Client: Which surface of the target does this nanobody cover?

Consultant: It covers a helical face and the neighbouring N-terminal strand of a plasmid stabilization protein from unclassified Bacteroidota.

Client: The target sequence, possibly a single domain, is MRIILRIKAQKSISDIAEYIENNGFPGTALSFIARIEKFTESLVIFPNKYPICRQQKFTKRSYRCAVFESDYIFVFKAVNNQLIIYNIIHSKRLK

The starting nanobody is QVQLQESGGGLVQPGGSLRLSCAASGTFSDFYIVGWYRQAPGKERELVASIRTKNILAYAESVEGRFTISRDNVKNTLYLQMNSLKPEDTAMYYCRDERTGSWGQGTQVTVSS

The two are predicted to dock like this:
Amino acid sequence: MRIILRIKAQKSISDIAEYIENNGFPGTALSFIARIEKFTESLVIFPNKYPICRQQKFTKRSYRCAVFESDYIFVFKAVNNQLIIYNIIHSKRLK
Amino acid sequence: QVQLQESGGGLVQPGGSLRLSCAASGTFSDFYIVGWYRQAPGKERELVASIRTKNILAYAESVEGRFTISRDNVKNTLYLQMNSLKPEDTAMYYCRDERTGSWGQGTQVTVSS
Repeated sequence: MRIILRIKAQKSISDIAEYIENNGFPGTALSFIARIEKFTESLVIFPNKYPICRQQKFTKRSYRCAVFESDYIFVFKAVNNQLIIYNIIHSKRLK
Repeated sequence: QVQLQESGGGLVQPGGSLRLSCAASGTFSDFYIVGWYRQAPGKERELVASIRTKNILAYAESVEGRFTISRDNVKNTLYLQMNSLKPEDTAMYYCRDERTGSWGQGTQVTVSS
């Protein structure tokens, strides 16, 4: 099973990791990366358990939203035996 | 401290192939190298491809189907196999440690007849 990160999603992970490294304790960025990758892998098990996103720009494309650690929203869709992650957004920025 | 060294660049004809390597010194706990980036003259650095696990991948649309990213965790080496090269692929290619945001020195790829 392949999981495809769109460029925005990849950039989000990299930006968050860089922020944590610059503002957190040593090792915190690596721990975050490991946990987010594990969560990403878990999305393929039963993707339809996650609700359709409430935001209109995502709803019309039938994107699903999964919450990671109360703070981050994965915007994704399972298509053609692939799980496509379109973005990962901090929950305070999601409108 | 992680030190990143890119290699494998060069001058190649359109349609040719190159294989880039990024080697890192240190232990796995000290760095996390997941992606290749490139910067053409006068343009911003852009992601070309990334691999986080064997199942979690990203490719820029412009290289999908032509480039293949892979990682050897035993050798601490990230690879980019570049096939069907085009003049538009001409750029300095970099790998990056995602933990620190550190870049390697880069390796030049020039695609020209």

How are changes judged?

Consultant: Structures and outcomes are all computed, not measured, with binding changes reflecting how a structure prediction model scores each variant's interface. Each variant is compared with the parent sequence, the best so far. Numbering is sequential along each chain, with no antibody scheme.

Client: What does the binder's Val34 to Ala do in CDR1?

Consultant: The modelled interface deteriorates. Val34 only grazes the target's Gln10, and alanine makes no stable contact. The binder's Glu61 gains a salt bridge to Arg6, but its Tyr32 leaves Leu30 and Ile33, and its Ser50 stops packing against Gln10. Valine may help support the loops.

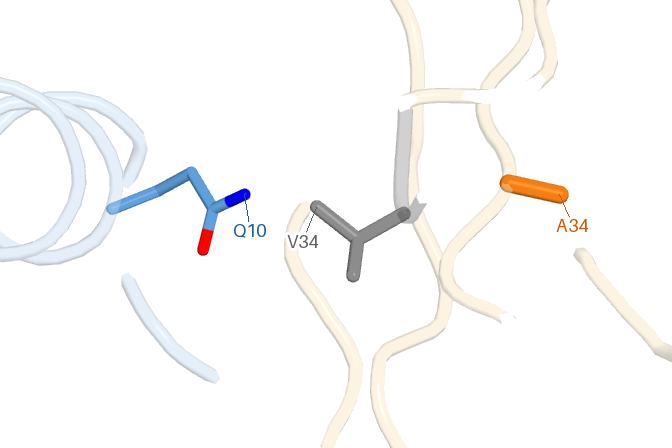
Val34 to Ala beside Gln10, with the old side chain gray, the new one orange and target residues blue. In every panel, a dashed line is a polar contact in that particular model; the description keeps to bonds found in a majority of the models.

Client: And Ser29 to Ile, also in CDR1?

Consultant: Predicted affinity is much lower. Serine just brushes the target's Leu30, while isoleucine finds no lasting partner. The same Tyr32 and Ser50 packing disappears, so the extra bulk may disturb the loop.

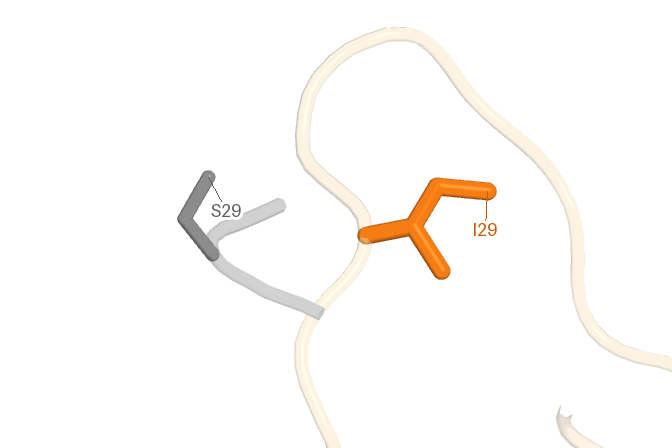
Ser29 to Ile, with the old binder laid onto the new pose and no target residue close enough to draw.

Client: What about Ile56 to Thr in CDR2?

Consultant: It ranks far worse. Isoleucine nestles among the target's Ile3, Leu5, Glu37, Thr40 and Glu41, between strand and helix. With threonine, the binder cannot be placed reliably. A smaller, polar side chain probably suits this partly greasy site poorly.

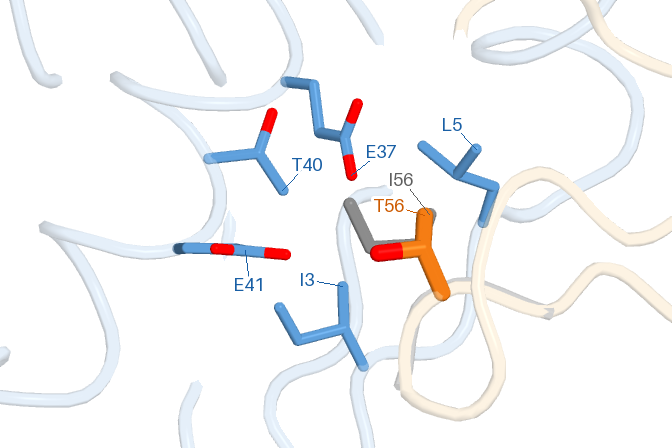
Ile56 to Thr with the target's Ile3, Leu5, Glu37, Thr40 and Glu41.

Client: Suppose CDR3 takes Glu98 to Asn and Arg99 to Asn.

Consultant: The predicted effect is strongly negative. Glu98 hydrogen-bonds to the target's Ser14 and touches Ile33, while Arg99 forms a salt bridge with Glu21 and lies against Leu30. Neither short, neutral asparagine holds a contact, and the binder's Tyr32 also loses its hydrogen bond to Glu37. The blame cannot be divided between the changes.

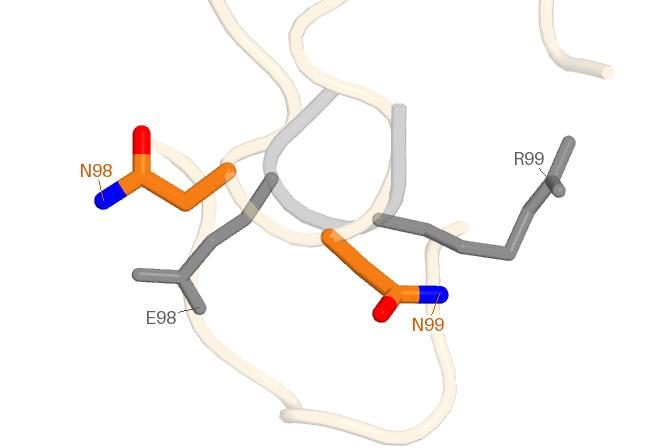
Glu98 to Asn and Arg99 to Asn, with the old binder laid onto the new pose and no target residue near enough to show.

Client: How does Ile56 to Val fare?

Consultant: It is far inferior by the score. Valine stays hydrophobic, yet the packing around the target's Ile3 and Leu5 gives way to an uncertain pose. Losing even one methyl group seems to matter here.

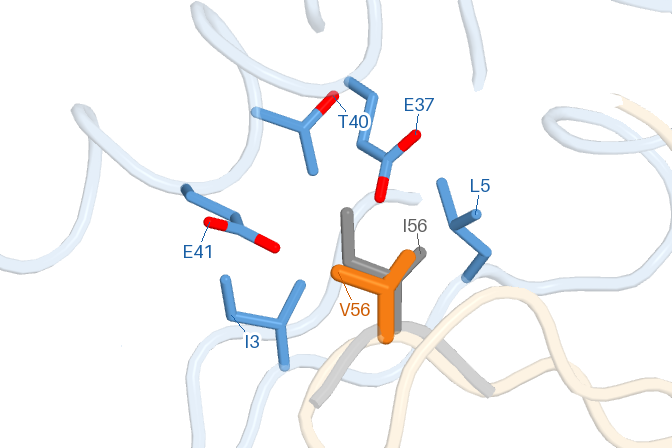
Ile56 to Val amid the target's Ile3, Leu5, Glu37, Thr40 and Glu41.

Client: And Arg52 to Glu with Thr53 to Gln, in CDR2?

Consultant: The modelled interface deteriorates sharply. Arg52 hydrogen-bonds to the target's Gln10, touches Ile13 and pairs with Glu37, while Thr53 hydrogen-bonds to Glu41. The variant has no dependable pose. Reversing the charge beside an acidic helix plausibly causes repulsion, though either change could be responsible.

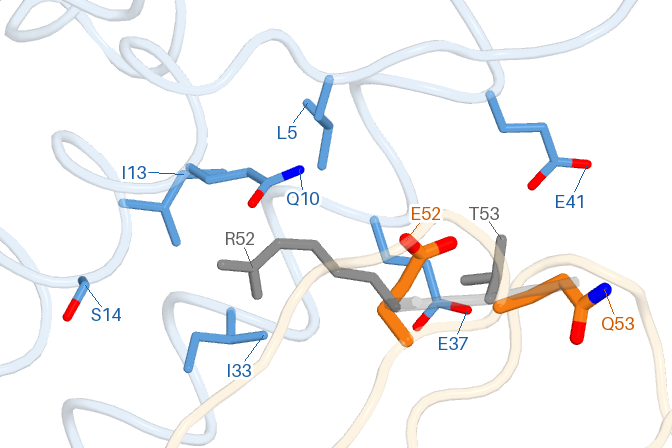
Arg52 to Glu and Thr53 to Gln near the target's Gln10, Ile13, Glu37 and Glu41.

Client: What happens with Thr53 to Ile alone?

Consultant: Predicted affinity falls a long way. Isoleucine lacks the hydroxyl that threonine offers the target's Glu41, and no clear binding arrangement emerges. A short hydrogen-bond donor appears to suit this acidic spot.

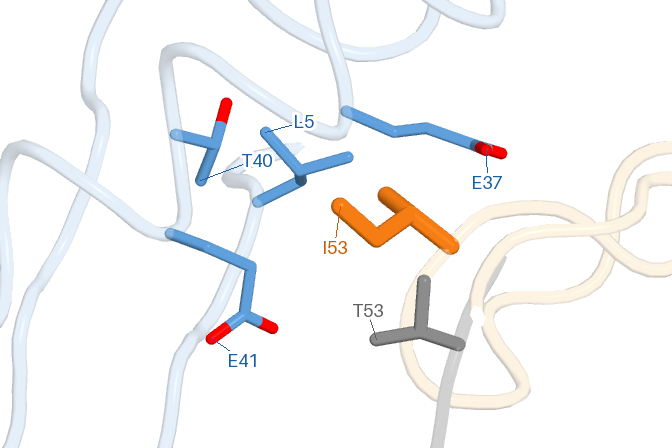
Thr53 to Ile with the target's Leu5, Glu37, Thr40 and Glu41.

Client: What about Ser29 to Ile together with Leu57 to Ser?

Consultant: That pair ranks much worse. In CDR2, Leu57 rests against the target's Arg2, and its backbone hydrogen-bonds to Ile3 and Leu5, as strands do in a sheet. The variant's placement is uncertain. Since Ser29 to Ile is costly alone, this says little about serine at 57.

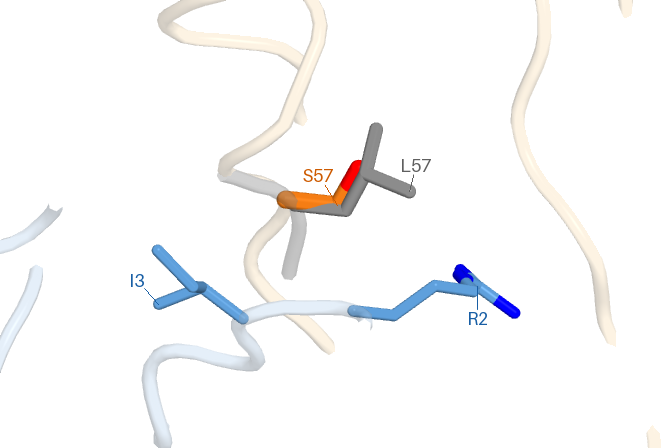
Leu57 to Ser beside the target's Arg2 and Ile3.

Client: How about Ile56 to Phe?

Consultant: The predicted effect is heavily negative. Isoleucine's fit between the target's strand and helix is replaced by an unreliable pose. Phenylalanine is hydrophobic too, so the size or shape of its ring is the likelier problem.

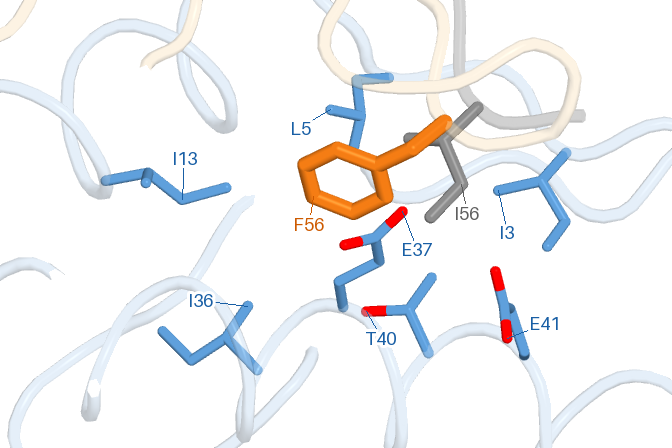
Ile56 to Phe among target residues including Ile3, Leu5, Glu37 and Thr40.

Client: And Tyr32 to Asp with Leu57 to Asn?

Consultant: The result is greatly inferior by the score. Tyr32, in CDR1, covers the target's Leu30 and Ile33 and hydrogen-bonds to Glu37, while Leu57 lines the strand. No convincing pose remains. Aspartate trades a ring for a negative charge near Glu37, a possible cause, but neither change is isolated.

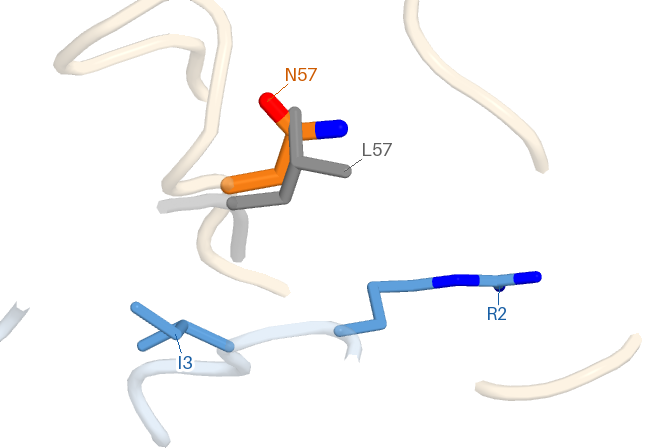
Leu57 to Asn next to the target's Arg2 and Ile3.

Client: What does Leu57 to Ala do?

Consultant: Predicted affinity is lower. Alanine keeps the backbone bonds to the target's Ile3 and Leu5 but no longer reaches Arg2. The binder's Glu64 gains a salt bridge to Arg6, while its Tyr32 loses Ile33 and the bond to Glu37. Keeping the strand pairing is apparently not enough.

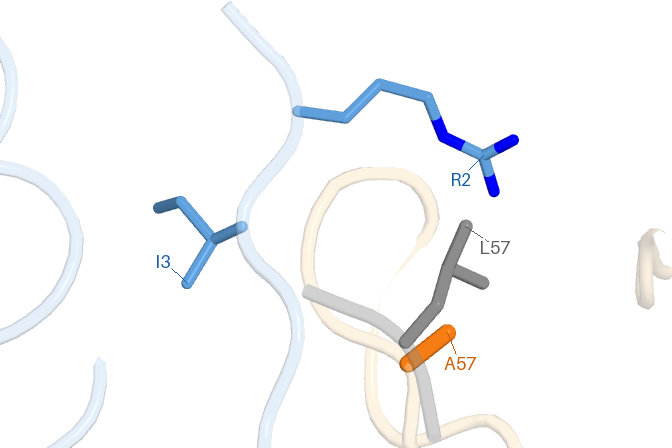
Leu57 to Ala with the target's Arg2 and Ile3.

Client: And Leu57 to Pro?

Consultant: The modelled interface improves, and this variant becomes the parent sequence. Proline keeps the backbone bond to the target's Leu5, but loses the Arg2 contact and, having no amide hydrogen, the bond to Ile3. The pose shifts: the binder's Phe31 settles onto Ala17, Ala29 and Leu30, while its Tyr32 gives up Leu30, Ile33 and Glu37. Proline's rigid ring may favor this new seating.

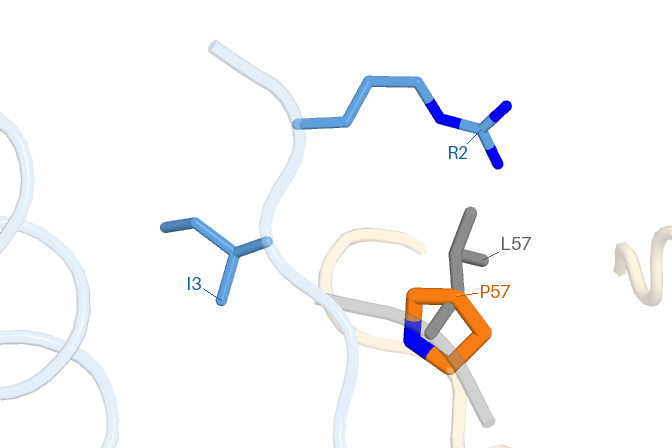
Leu57 to Pro alongside the target's Arg2 and Ile3.

Client: With Pro57 in place, how does Ile56 to Gln do?

Consultant: It ranks far worse. Isoleucine now sits against the target's Leu5, Glu37 and Thr40, and with glutamine the docking becomes uncertain. As with threonine, a polar group seems a poor substitute.

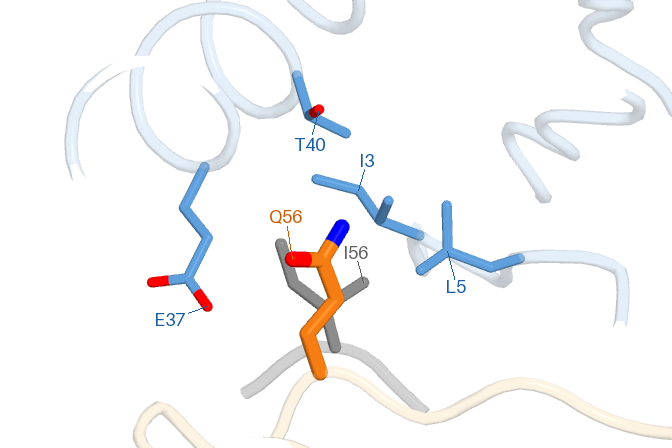
Ile56 to Gln, laid onto the earlier design's pose, with the target's Ile3, Leu5, Glu37 and Thr40.

Client: What about Phe31 to Tyr with Ile56 to Phe?

Consultant: The predicted effect is negative. In CDR1, Tyr31 keeps phenylalanine's contacts with the target's Ala17, Ala29, Leu30 and Ile33 and hydrogen-bonds to the Ala17 backbone, but loses Glu21. Phe56 additionally reaches Ile3 and Glu41, while the binder's Glu64 leaves Ile4. Phe56 is suspect from its showing in the starting design, but is not isolated here.

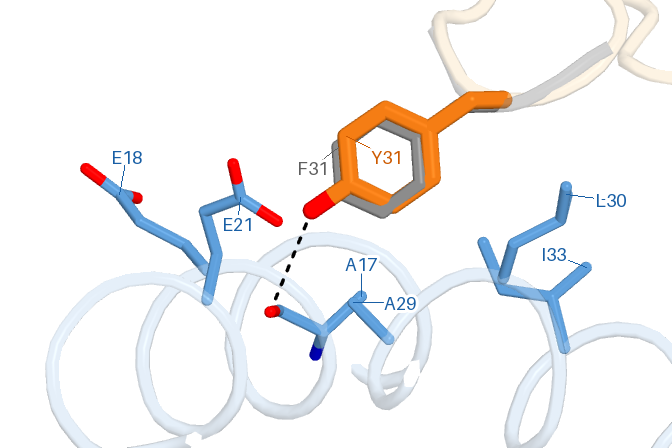
Phe31 to Tyr with the target's Ala17, Glu18, Glu21, Ala29, Leu30 and Ile33.

Client: And Asp30 to Gln, in CDR1?

Consultant: Predicted affinity is far lower. Aspartate hardly meets the target's Leu30, glutamine has no persistent contact, and the binder's Glu64 again leaves Ile4. These contacts do not explain so large a drop.

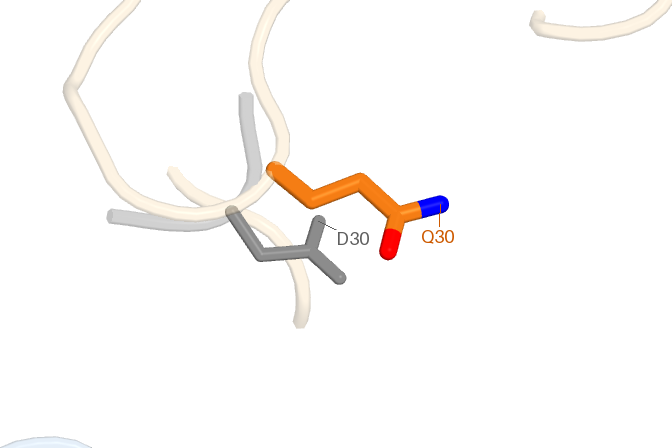
Asp30 to Gln, with no target residue close enough to draw.

Client: How does Ile56 to Trp compare?

Consultant: It is inferior by the score. Tryptophan retains the target's Leu5, Glu37 and Thr40 and adds Ile3 and Glu41, while the binder's Glu64 loses Ile4. Touching more of the target need not mean fitting it better, and this site seems to prefer isoleucine's shape.

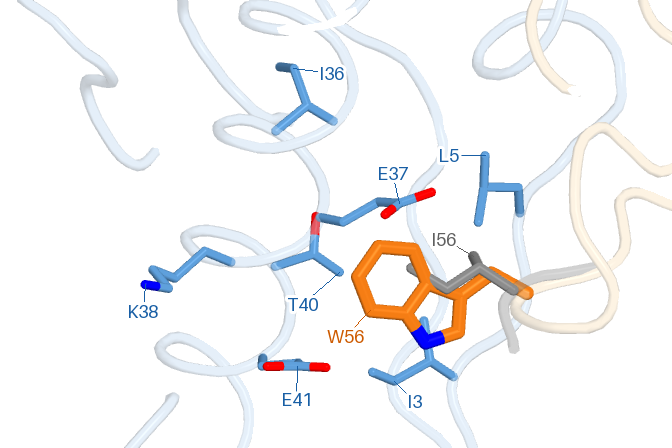
Ile56 to Trp among target residues including Ile3, Leu5, Glu37, Thr40 and Glu41.

Client: What about Arg52 to Asp with Tyr59 to Leu, both in CDR2?

Consultant: The modelled interface deteriorates severely. In this parent sequence, Arg52 hydrogen-bonds to the target's Gln10 and Ser14 and touches Ile33. Tyr59 lies on Ile4, with backbone bonds to Leu5 and Ile7. The variant finds no trustworthy pose. Aspartate cannot match arginine's reach or donate those bonds, though leucine may contribute too.

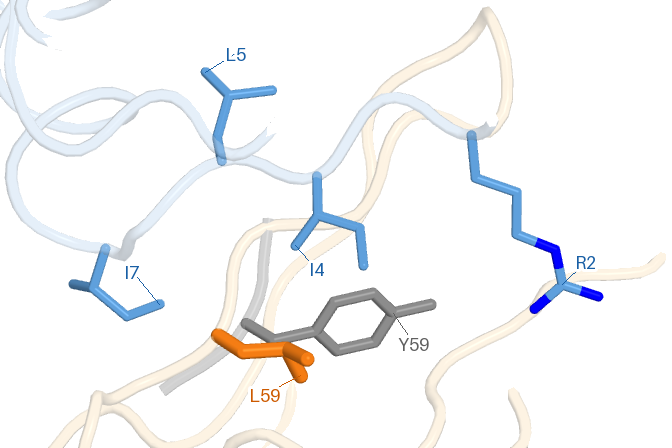
Tyr59 to Leu near the target's Arg2, Ile4, Leu5 and Ile7.

Client: And Arg52 to His on its own?

Consultant: It ranks much worse, and the binder's position is again uncertain. Histidine is shorter and mostly neutral, so it probably cannot span the target's Gln10 and Ser14 as arginine does.

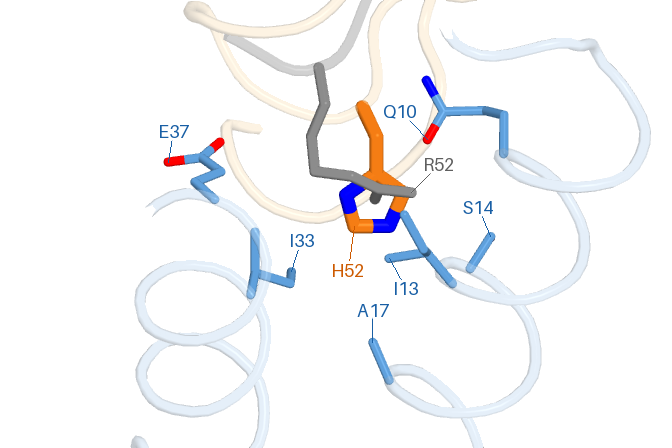
Arg52 to His with target residues including Gln10, Ser14 and Ile33.

Client: What do Phe31 to Ile and Tyr59 to Ile do together?

Consultant: Predicted affinity is higher, and both changes are kept. Ile31 covers the same target residues as phenylalanine: Ala17, Glu21, Ala29, Leu30 and Ile33. Ile59 retains Ile4 and the backbone bond to Leu5, but loses the bond to Ile7. The binder's Tyr32 gains contact with Glu18, Arg52 with Ile13, and Ile56 with Ile3. Compact hydrophobic side chains may allow a closer fit, but neither change can be credited separately.

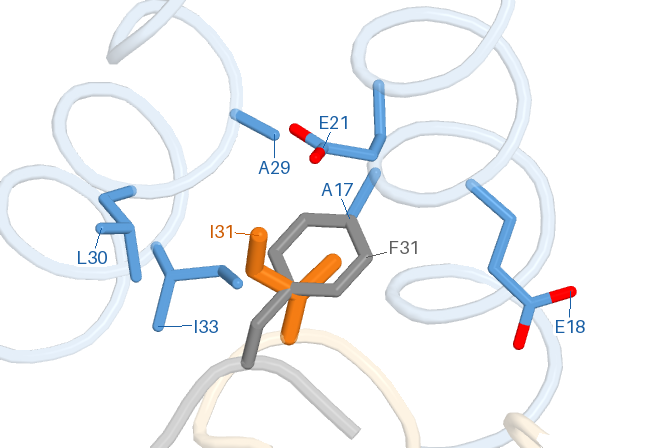
Phe31 to Ile with the target's Ala17, Glu18, Glu21, Ala29, Leu30 and Ile33.

Client: Which design comes out best overall?

Consultant: The one carrying Phe31 to Ile, Leu57 to Pro and Tyr59 to Ile. It ranks far better than the start, with a confidently predicted interface. Its sequence is QVQLQESGGGLVQPGGSLRLSCAASGTFSDIYIVGWYRQAPGKERELVASIRTKNIPAIAESVEGRFTISRDNVKNTLYLQMNSLKPEDTAMYYCRDERTGSWGQGTQVTVSS

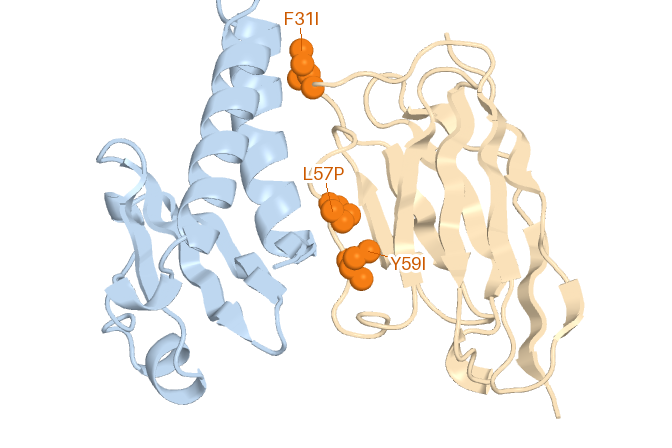
The final complex, with the target pale blue, the binder pale orange and side chains differing from the start as orange spheres.

Client: So what does this target want from a binder?

Consultant: The predictions favor a CDR2 that runs along the target's first strand, with the binder's Pro57 and Ile59 making backbone bonds to Leu5 and its Ile56 fitting between strand and helix. They favor a long hydrogen-bond donor, Arg52, for the target's Gln10 and Ser14, and a short one, Thr53, for Glu37. A hydrophobic side chain at binder position 31 covers the target's Ala17, Ala29, Leu30 and Ile33. At the edges, the binder's Tyr32 hydrogen-bonds to Asn22 and its Glu64 pairs with Arg6.

They disfavor smaller, polar or aromatic replacements for Ile56, swapping out Arg52, a greasy residue at 53, and asparagines at 98 and 99 together. They also advise caution at the binder's Ser29, Asp30 and Val34, where the changes tried carry a predicted cost despite very little contact with the target.